Designing a binder for the DinB-like domain-containing protein from Chloroflexota

Target sequence: MESNELIIDGLGRVNQLLHRVLKDLPFEMLNEMPSKDTNSISWLLWHLTRVQDHHLSDLEGVPQLWVSSNFYAQFEMDPNGDETGNGHTIEQVKAFNVKDSMLLTRYNDAVFARAKRYLPQLTCKDFNRVLDEPQYDPMPTVGVRLVSVLSDNTQHVGQALFVRGMLQGFGWRV
Starting binder sequence: SVAEDNEDAQMMAVLTETYLATNGVISATPEEIADWAFDPANSDNVPDYIKEFIEKKGLDRDKLVELLKKHQ

Modelled complex:
């Protein structure tokens, strides 16, 4: 299995778990924080998709789907491509509100479909290319960046599954 | 309405990106995407919620082409 295929498989598992955590989710739980200091399901799924869109679009050299396909407008947010939720305060998480879980599904499906087109074009040489990001030491490679995206996405979808368990109890996964 | 136009844009984005990924291409015309989406051989590649959207809006091939062009 090639490195690009490993990343695609991993992001595909994130996409499947995103669909699963949203399946039959009562609307009142979509934006619910299980405690005053925790992230909501909606915020977690939006955040992970923003991270994927942001970094993969940057690697490919294309505008993010967030902007080019007007996803920001559906989320009632600014077209700011640098806004991924990283560094959000509890007040920003509390204010985050998605009115239809299908917004999250459609956005992730579009971003992952683009990943499935783009990633097969990358060779081993491409994975070893150093990104011009001198603020980091060592500067990341394409491969390091892709692993970072996969790691972030896996963590946040796992947190969304955990939050649903907190809200509905363990048996929701049946 | 603005809400309806935004939903249409998202559906067209999902359909377009799915076409590109499935066919291993970097670009496609609205006509190519619409022909692909209406060909029964590709039914398993089109998300169910896209097929439901097409049915609900009463889109034929030509109307889908127009909708794709609007949201390019």
């Amino acid at each position: 299995m090639e490195s690009n295929e490993l990343i695609i498989d991993g992001l595909g598992r994130v996409n499947q778990l995103l669909h699963r955590v949203l399946k039959d989710l009562p609307f009142e739980m979509l934006n619910e924080m299980p405690s005053k200091d925790t992230n909501s399901i909606s915020w977690l799924l939006w955040h992970l998709t923003r991270v994927q869109d942001h970094h993969l679009s940057d690697l490919e050299g294309v505008p993010q789907l967030w902007v080019s396909s007007n996803f920001y407008a559906q989320f009632e947010m600014d077209p700011n491509g640098d806004e991924t939720g990283n560094g959000h305060t509890i007040e920003q998480v509390k204010a985050f509100n998605v009115k239809d879980s299908m917004l999250l599904t459609r956005y992730n499906d579009a971003v992952f479909a683009r990943a499935k087109r783009y990633l097969p074009q990358l060779t081993c040489k491409d994975f070893n290319r150093v990104l011009d990001e001198p603020q980091y030491d060592p500067m990341p490679t394409v491969g390091v960046r892709l692993v970072s995206v996969l790691s972030d996405n896996t963590q946040h979808v796992g947190q969304a599954l955990f939050v649903r368990g907190m809200l509905q109890g363990f048996g929701w996964r049946v | 309405s603005v809400a309806e136009d935004n939903e249409d844009a998202q559906m067209m984005a999902v359909l377009t990106e799915t076409y590109l990924a499935t066919n291993g291409v970097i670009s496609a015309t609205p006509e190519e995407i619409a022909d692909w989406a209406f060909d029964p051989a590709n039914s398993d590649n089109v998300p169910d919620y896209i097929k439901e959207f097409i049915e609900k809006k009463g889109l034929d091939r030509d109307k889908l082409v127009e909708l794709l062009k609007k949201h390019q």

Every structure described here, and every change in binding, is computed rather than measured.

Trial 1. The mutations are histidine in place of Met11 and lysine in place of Ser27, made in the starting design, which serves as the first working design. The pair is predicted to improve binding, so both mutations are carried forward. Residue 11 lies on the binder's helix 1 and rests against the target's Arg106 before and after the change. Residue 27 is in a loop and has no steady contact with the target either way. The binder's Glu7 loses its salt bridge with Arg106, a cost the gain outweighs. Histidine's polar ring may suit a charged arginine better than methionine does, but the two mutations came together, so neither can take the credit.

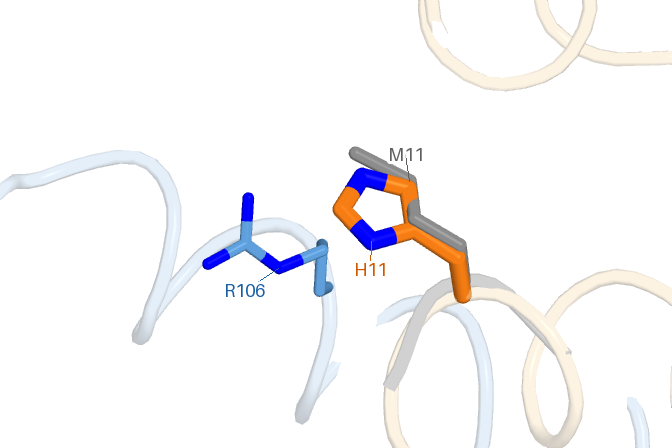
Histidine in place of the binder's Met11, beside the target's Arg106; the old side chain is gray, the new one orange and the target's residues blue. In every panel, a dashed line is a polar contact in that particular model; the text follows the consensus of the predictions, so the two can differ.

Trial 2. The mutation is glutamine in place of His11. It comes out behind in the prediction, and the working design keeps its histidine. Glutamine still lies against the target's Arg106, and elsewhere the binder's Glu17 even gains a salt bridge with the target's Arg117. Neither contact accounts for the loss. One plausible reading is that the aromatic ring matters here, since glutamine is polar and of similar size but has no ring.

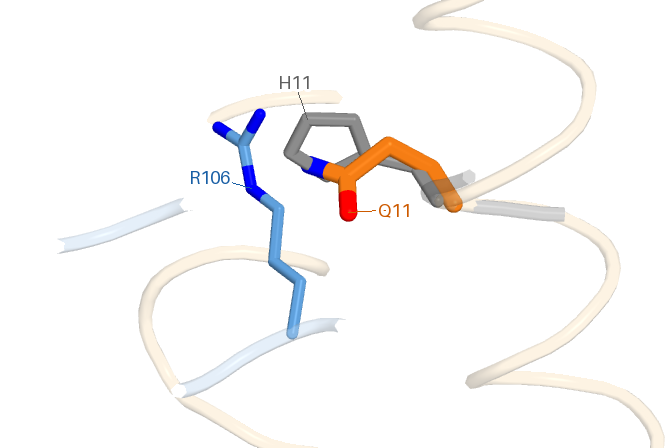
Glutamine in place of the binder's His11, beside the target's Arg106.

Trial 3. The mutations are glutamate in place of His11 and tryptophan in place of Leu20, both on helix 1. Together they are far less likely to bind, by the model, and the working design stays as it is. Before the change, His11 sits on the target's Arg106 and Leu20 on its Arg117. Afterwards the model finds no placement it can trust, so there are no new contacts to read. A negative glutamate ought to attract Arg106, so charge alone does not explain the result. Tryptophan is much bulkier than leucine and may not fit, but the pair leaves the blame unassigned.

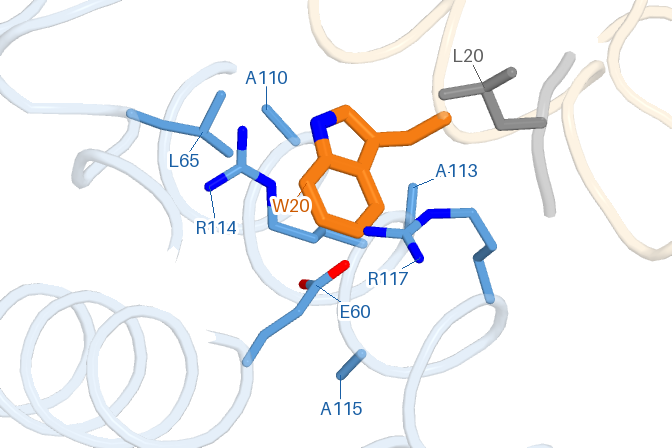
Tryptophan in place of the binder's Leu20, laid onto the earlier design's pose, near the target's Leu65, Ala113, Arg114 and Arg117.

Trial 4. The mutation is arginine in place of Asn6, near the start of helix 1. The modelled interface deteriorates, and asparagine stays. Asn6 rests on the target's Gln74; arginine reaches Ala73 as well as Gln74. More contact does not mean better binding here. A likely reason is that neither neighbor carries a negative charge to pair with arginine's positive one.

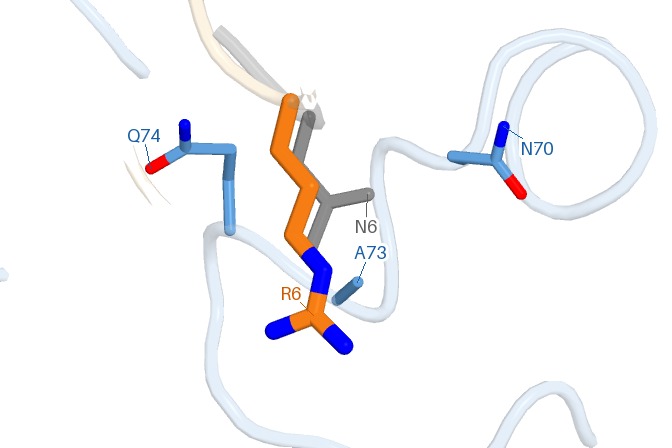
Arginine in place of the binder's Asn6, with the target's Asn70, Ala73 and Gln74.

Trial 5. The mutations are arginine in place of Glu7 and aspartate in place of Glu17. The pair is predicted to impair binding severely, and neither is kept. In the working design, Glu7 only grazes the target's Gln74 and Arg106, while Glu17 does much more: it lies against Leu65, Ala113 and Arg114 and forms a salt bridge with Arg114. The variant has no dependable pose. Arginine at position 7 would put positive charge near Arg106, and aspartate at 17 keeps the charge on a shorter side chain. Either could do harm, and this trial cannot separate them.

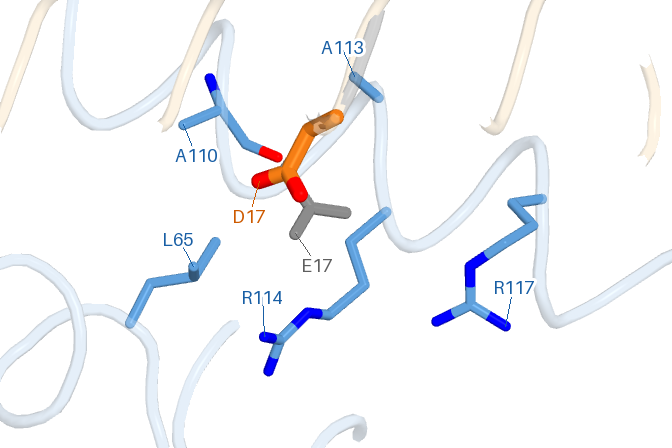
Aspartate in place of the binder's Glu17, laid onto the earlier design's pose, near the target's Leu65, Ala113 and Arg114.

Trial 6. The mutation is isoleucine in place of Val14, in the middle of helix 1. It is predicted to be very harmful, and valine remains. Both side chains are greasy, and both rest on the target's Arg106 and Ala110, so the listed contacts do not reveal the problem. The one plain difference is size: isoleucine is slightly larger, which suggests that there is little spare room at this point.

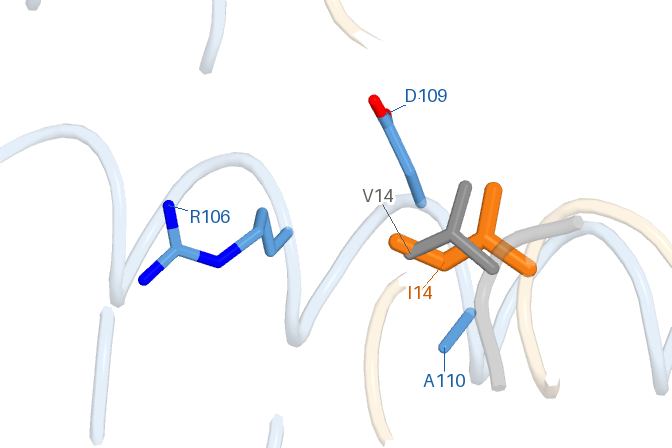
Isoleucine in place of the binder's Val14, with the target's Arg106, Asp109 and Ala110.

Trial 7. The mutations are tyrosine in place of His11 and methionine in place of Val14. Binding is predicted to be far weaker, and the working design is unchanged. The two original residues share the target's Arg106, with Val14 also touching Ala110. With both replaced, the model is unsure where the binder sits. Each newcomer is larger than the residue it replaces, so crowding is a reasonable guess, though the trial does not show which one matters more.

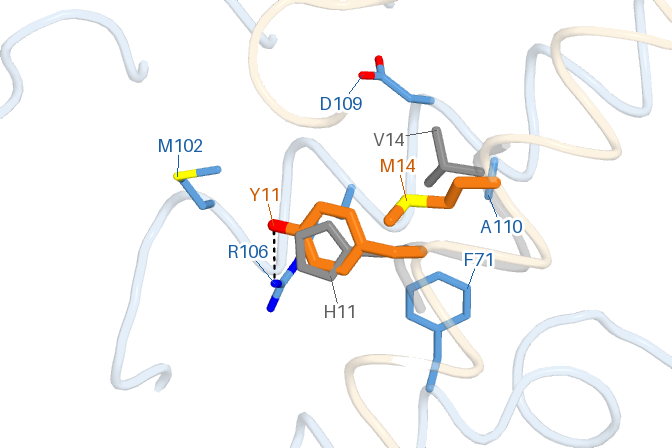
Tyrosine in place of the binder's His11 and methionine in place of its Val14, near the target's Phe71, Arg106 and Ala110.

Trial 8. The mutation is glutamine in place of Glu7. It leaves the design less likely to bind, by the model, so glutamate stays. The contacts look the same before and after, a light touch on the target's Gln74 and Arg106. What changes is charge: glutamine is nearly the same size as glutamate but neutral. The loss may therefore reflect a weaker attraction to the positive Arg106, even without a lasting salt bridge.

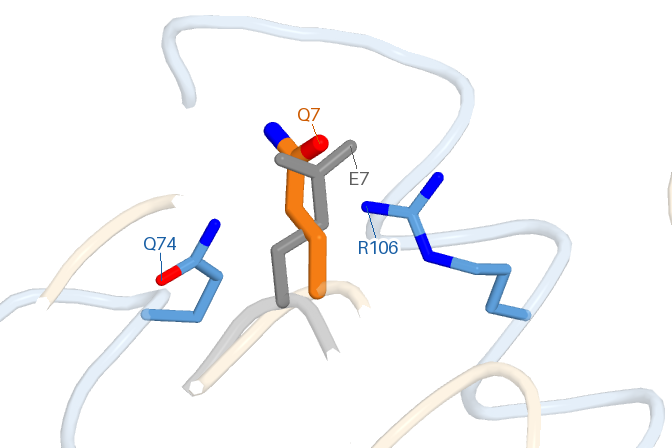
Glutamine in place of the binder's Glu7, with the target's Gln74 and Arg106.

Trial 9. The mutations are isoleucine in place of Val25 and phenylalanine in place of Tyr49. The variant falls far behind in the prediction, and both original residues are kept. Val25, in the loop after helix 1, just brushes the target's Arg117. Tyr49, on helix 4, rests on Met102 and Arg106 and hydrogen-bonds to Asp109. The changed design gives no reliable pose. Phenylalanine keeps the ring but lacks the hydroxyl group, so it cannot replace that hydrogen bond through its side chain. This makes it the likelier culprit, but not a proven one.

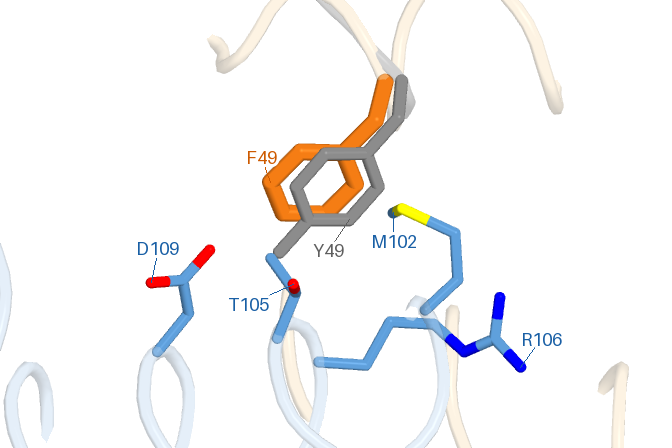
Phenylalanine in place of the binder's Tyr49, laid onto the earlier design's pose, with the target's Met102, Arg106 and Asp109.

Trial 10. The mutation is serine in place of Glu7. It is predicted to be harmful, and glutamate again holds its place. Serine keeps a faint contact with the target's Gln74 but no longer reaches Arg106. It is both shorter than glutamate and uncharged, so the result fits the idea that a negative charge near Arg106 helps.

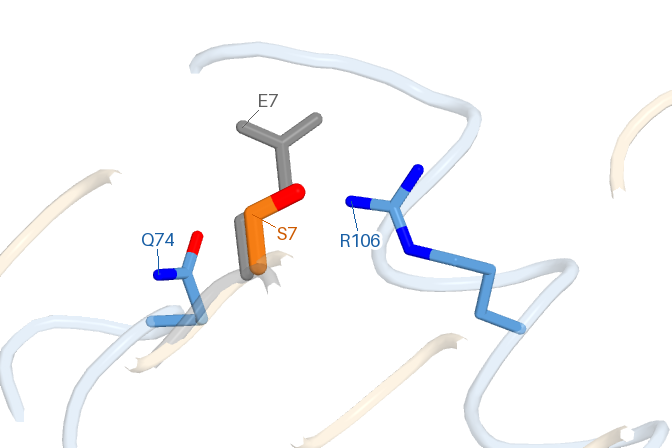
Serine in place of the binder's Glu7, with the target's Gln74 and Arg106.

Trial 11. The mutation is tyrosine in place of His11, this time alone. The modelled interface deteriorates badly, and histidine is retained. The contact with the target's Arg106 cannot be compared, because the variant yields no trustworthy pose. This single change shows that tyrosine is enough to do the damage. It has an aromatic ring, as histidine does, but is larger, so the site may want a ring of modest size.

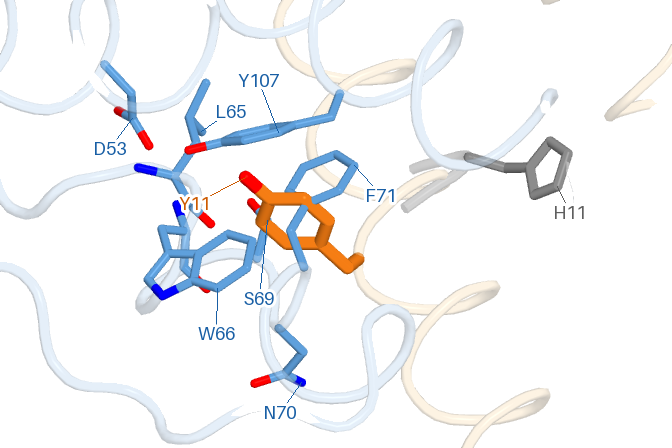
Tyrosine in place of the binder's His11, laid onto the earlier design's pose, near the target's Leu65, Ser69 and Phe71.

Trial 12. The mutation is aspartate in place of Glu17, also alone. It is far less likely to bind, by the model, and is not carried forward. Glu17 spans Leu65, Ala113 and Arg114 on the target and pairs with Arg114 through a salt bridge; with aspartate, no pose is convincing. The charge is the same and the side chain is one carbon shorter, so reach is the natural suspect. By itself, this loss of length is predicted to be very costly.

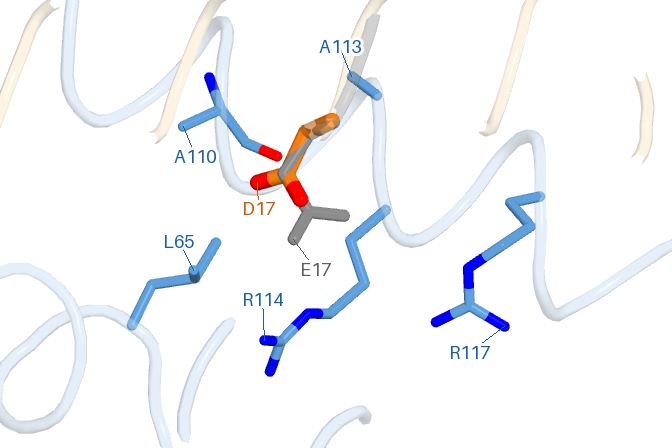
Aspartate in place of the binder's Glu17, laid onto the earlier design's pose, with the target's Leu65, Ala113, Arg114 and Arg117.

Trial 13. The mutation is lysine in place of Ile26, in the loop that follows helix 1. It comes out ahead in the prediction and joins the working design. Both side chains make only slight contact with the target's Arg117 and Gln121, so the contacts do not explain the gain. Lysine would not be expected to attract Arg117, since both are positive. A polar side chain may simply suit a lightly covered loop better than a greasy one.

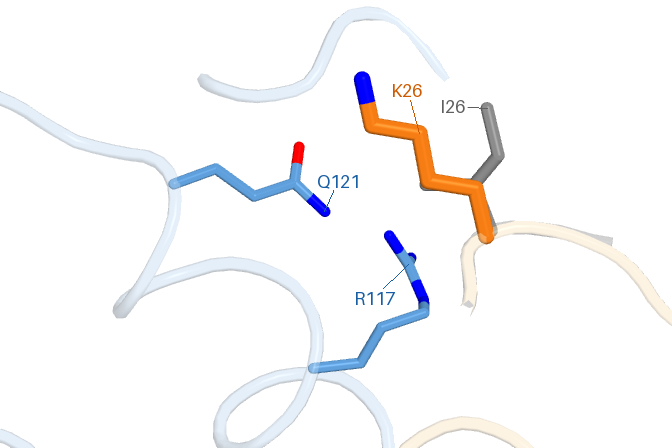
Lysine in place of the binder's Ile26, with the target's Arg117 and Gln121.

Trial 14. The mutations are aspartate in place of Glu17 and histidine in place of Leu20. Together they are predicted to impair binding greatly, and the working design does not change. Glu17 holds its salt bridge with the target's Arg114 and also touches Ala113, while Leu20 rests on Arg117. The variant's pose is too uncertain to interpret. The shorter acid is already costly alone, so this result says little about histidine at position 20.

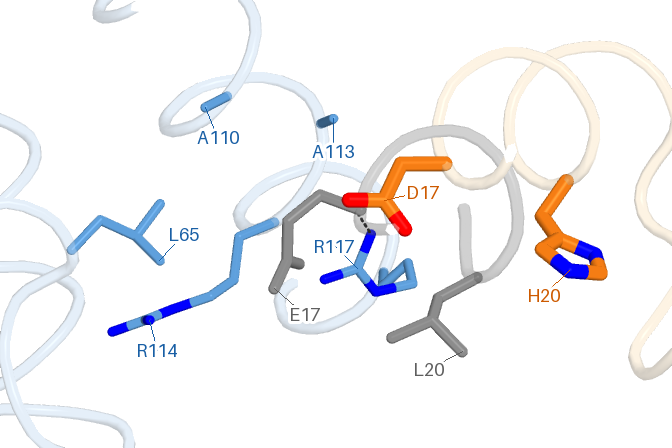
Aspartate in place of the binder's Glu17 and histidine in place of its Leu20, near the target's Ala113, Arg114 and Arg117.

Trial 15. The mutations are glutamine in place of Glu17 and leucine in place of Tyr49. The outcome is a large predicted loss, and both original residues stay. Glutamine nearly matches glutamate in size but has no charge with which to form the salt bridge to the target's Arg114. Leucine has neither the ring nor the hydroxyl of Tyr49, which touches Met102, Arg106 and Asp109 and hydrogen-bonds to Asp109. Both changes remove something useful, and with no firm pose their shares cannot be told apart.

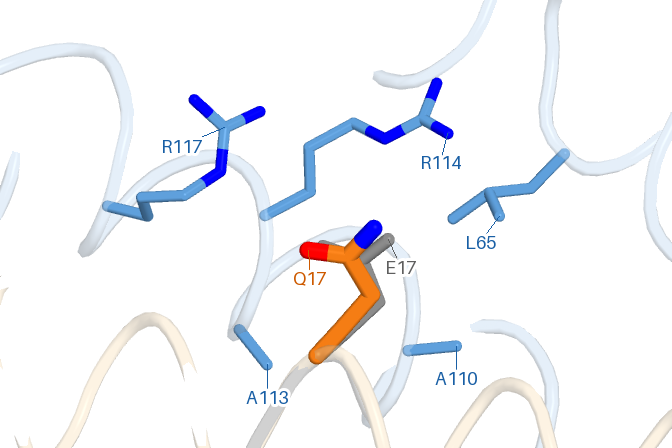
Glutamine in place of the binder's Glu17, laid onto the earlier design's pose, with the target's Leu65, Ala113 and Arg114.

Trial 16. The mutation is glycine in place of Gln10, on helix 1. It is predicted to improve binding by a wide margin, and it becomes part of the working design. Gln10 rests on the target's Phe71 and Gln74; glycine, with no side chain, only skims Phe71, Gln74 and Arg106. Neighboring contacts shift: Ala13 now meets Phe71, Val14 trades Ala110 for Asp109, and Glu17 trades Ala113 for Leu65. The backbone hydrogen bond from Ala3 to Gln74 is lost. Glycine usually makes a helix less stable, so the gain probably comes from removing bulk and letting the helix settle differently.

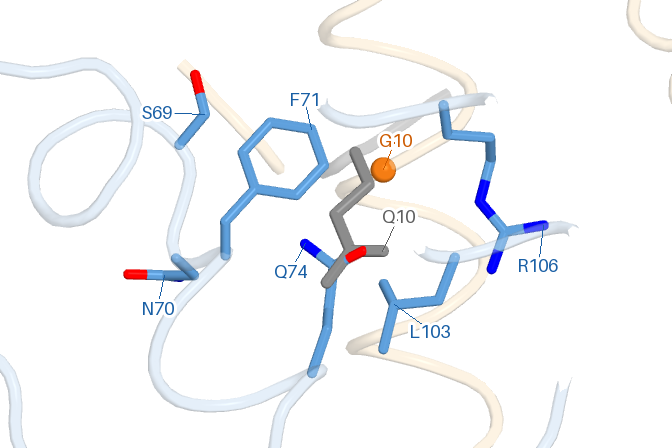
Glycine in place of the binder's Gln10, with the target's Phe71, Gln74 and Arg106.

Trial 17. The mutation is lysine in place of Ala21, near the end of helix 1. The variant is much less likely to bind, by the model, and alanine stays. Ala21 is a small residue set against the target's Ala113, Lys116 and Arg117. Lysine is longer and brings positive charge toward two residues that are already positive. Repulsion, crowding or both could explain why no stable pose emerges.

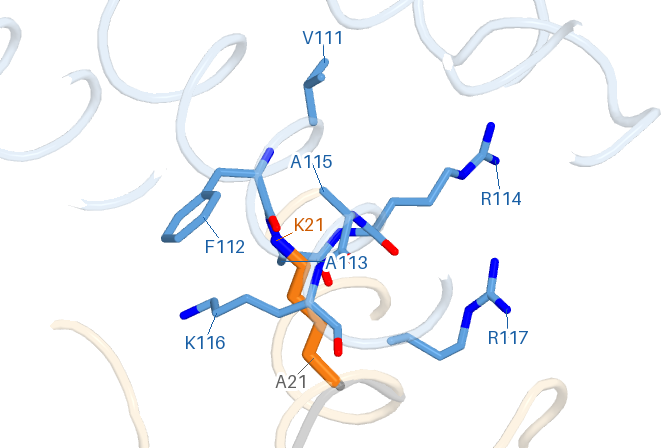
Lysine in place of the binder's Ala21, laid onto the earlier design's pose, with the target's Ala113, Lys116 and Arg117.

Trial 18. The mutation is lysine in place of Glu17. It is predicted to be severely harmful, and glutamate is kept. Glu17 now touches the target's Leu65 and Ala110 and keeps its salt bridge with Arg114. Lysine reverses the charge, so attraction to Arg114 should become repulsion, and the model offers no confident placement for the variant.

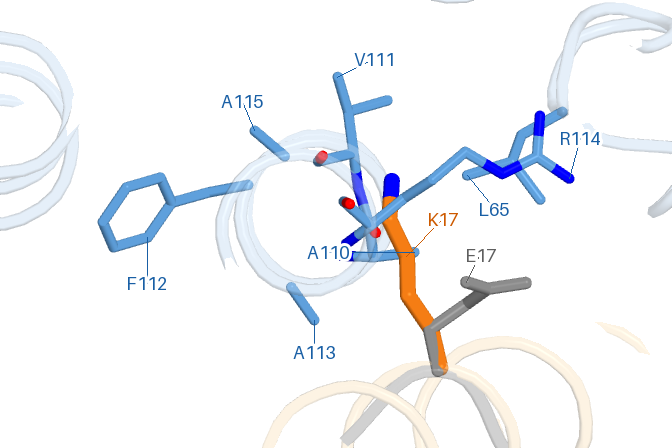
Lysine in place of the binder's Glu17, laid onto the earlier design's pose, with the target's Leu65, Ala110 and Arg114.

The best design overall is the one formed in trial 16. It carries glycine at position 10, histidine at 11 and lysine at 26 and 27, and is predicted to bind far better than the starting design.

Final binder sequence: SVAEDNEDAGHMAVLTETYLATNGVKKATPEEIADWAFDPANSDNVPDYIKEFIEKKGLDRDKLVELLKKHQ

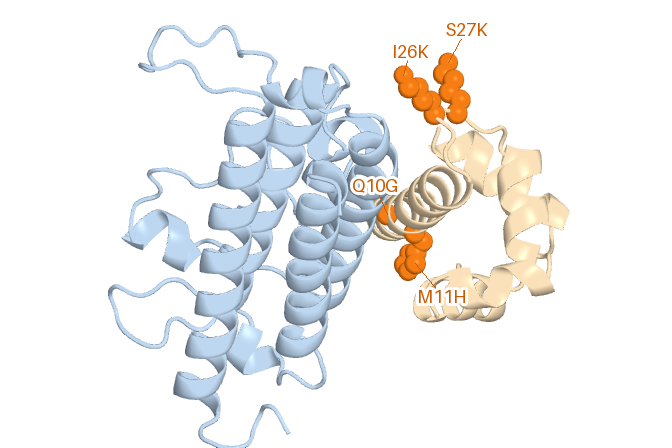
The whole final complex, with the target in pale blue, the binder in pale orange and the side chains that differ from the start as orange spheres.

What this target wants from a binder is, in the model, a closely fitted helix 1 with support from helix 4. The clearest demand is at position 17, where the predictions favor glutamate: it has both the negative charge and the length to pair with the target's Arg114. Aspartate and lysine each fail there alone, and glutamine fails alongside another change. At position 7 a negative charge near Arg106 is favored more mildly.

Small side chains suit the tightest places. The predictions favor glycine at 10, valine at 14 and alanine at 21, where lysine adds both bulk and unwanted positive charge. Position 11 favors histidine over glutamine and tyrosine, which points to a modest aromatic ring against Arg106. At position 6, asparagine is favored over arginine.

Some lessons are less certain. Tyr49 appears valuable for its contacts with Met102 and Arg106 and its hydrogen bond to Asp109, but it was only ever changed together with another residue. The same is true of Leu20, which rests on Arg117. In the loop, lysine at 26 is favored for reasons the contacts do not show, and lysine at 27 was never tested alone. Overall, the predictions favor avoiding added bulk along the buried face of helix 1, and avoiding positive charge opposite Arg114, Lys116 and Arg117 there.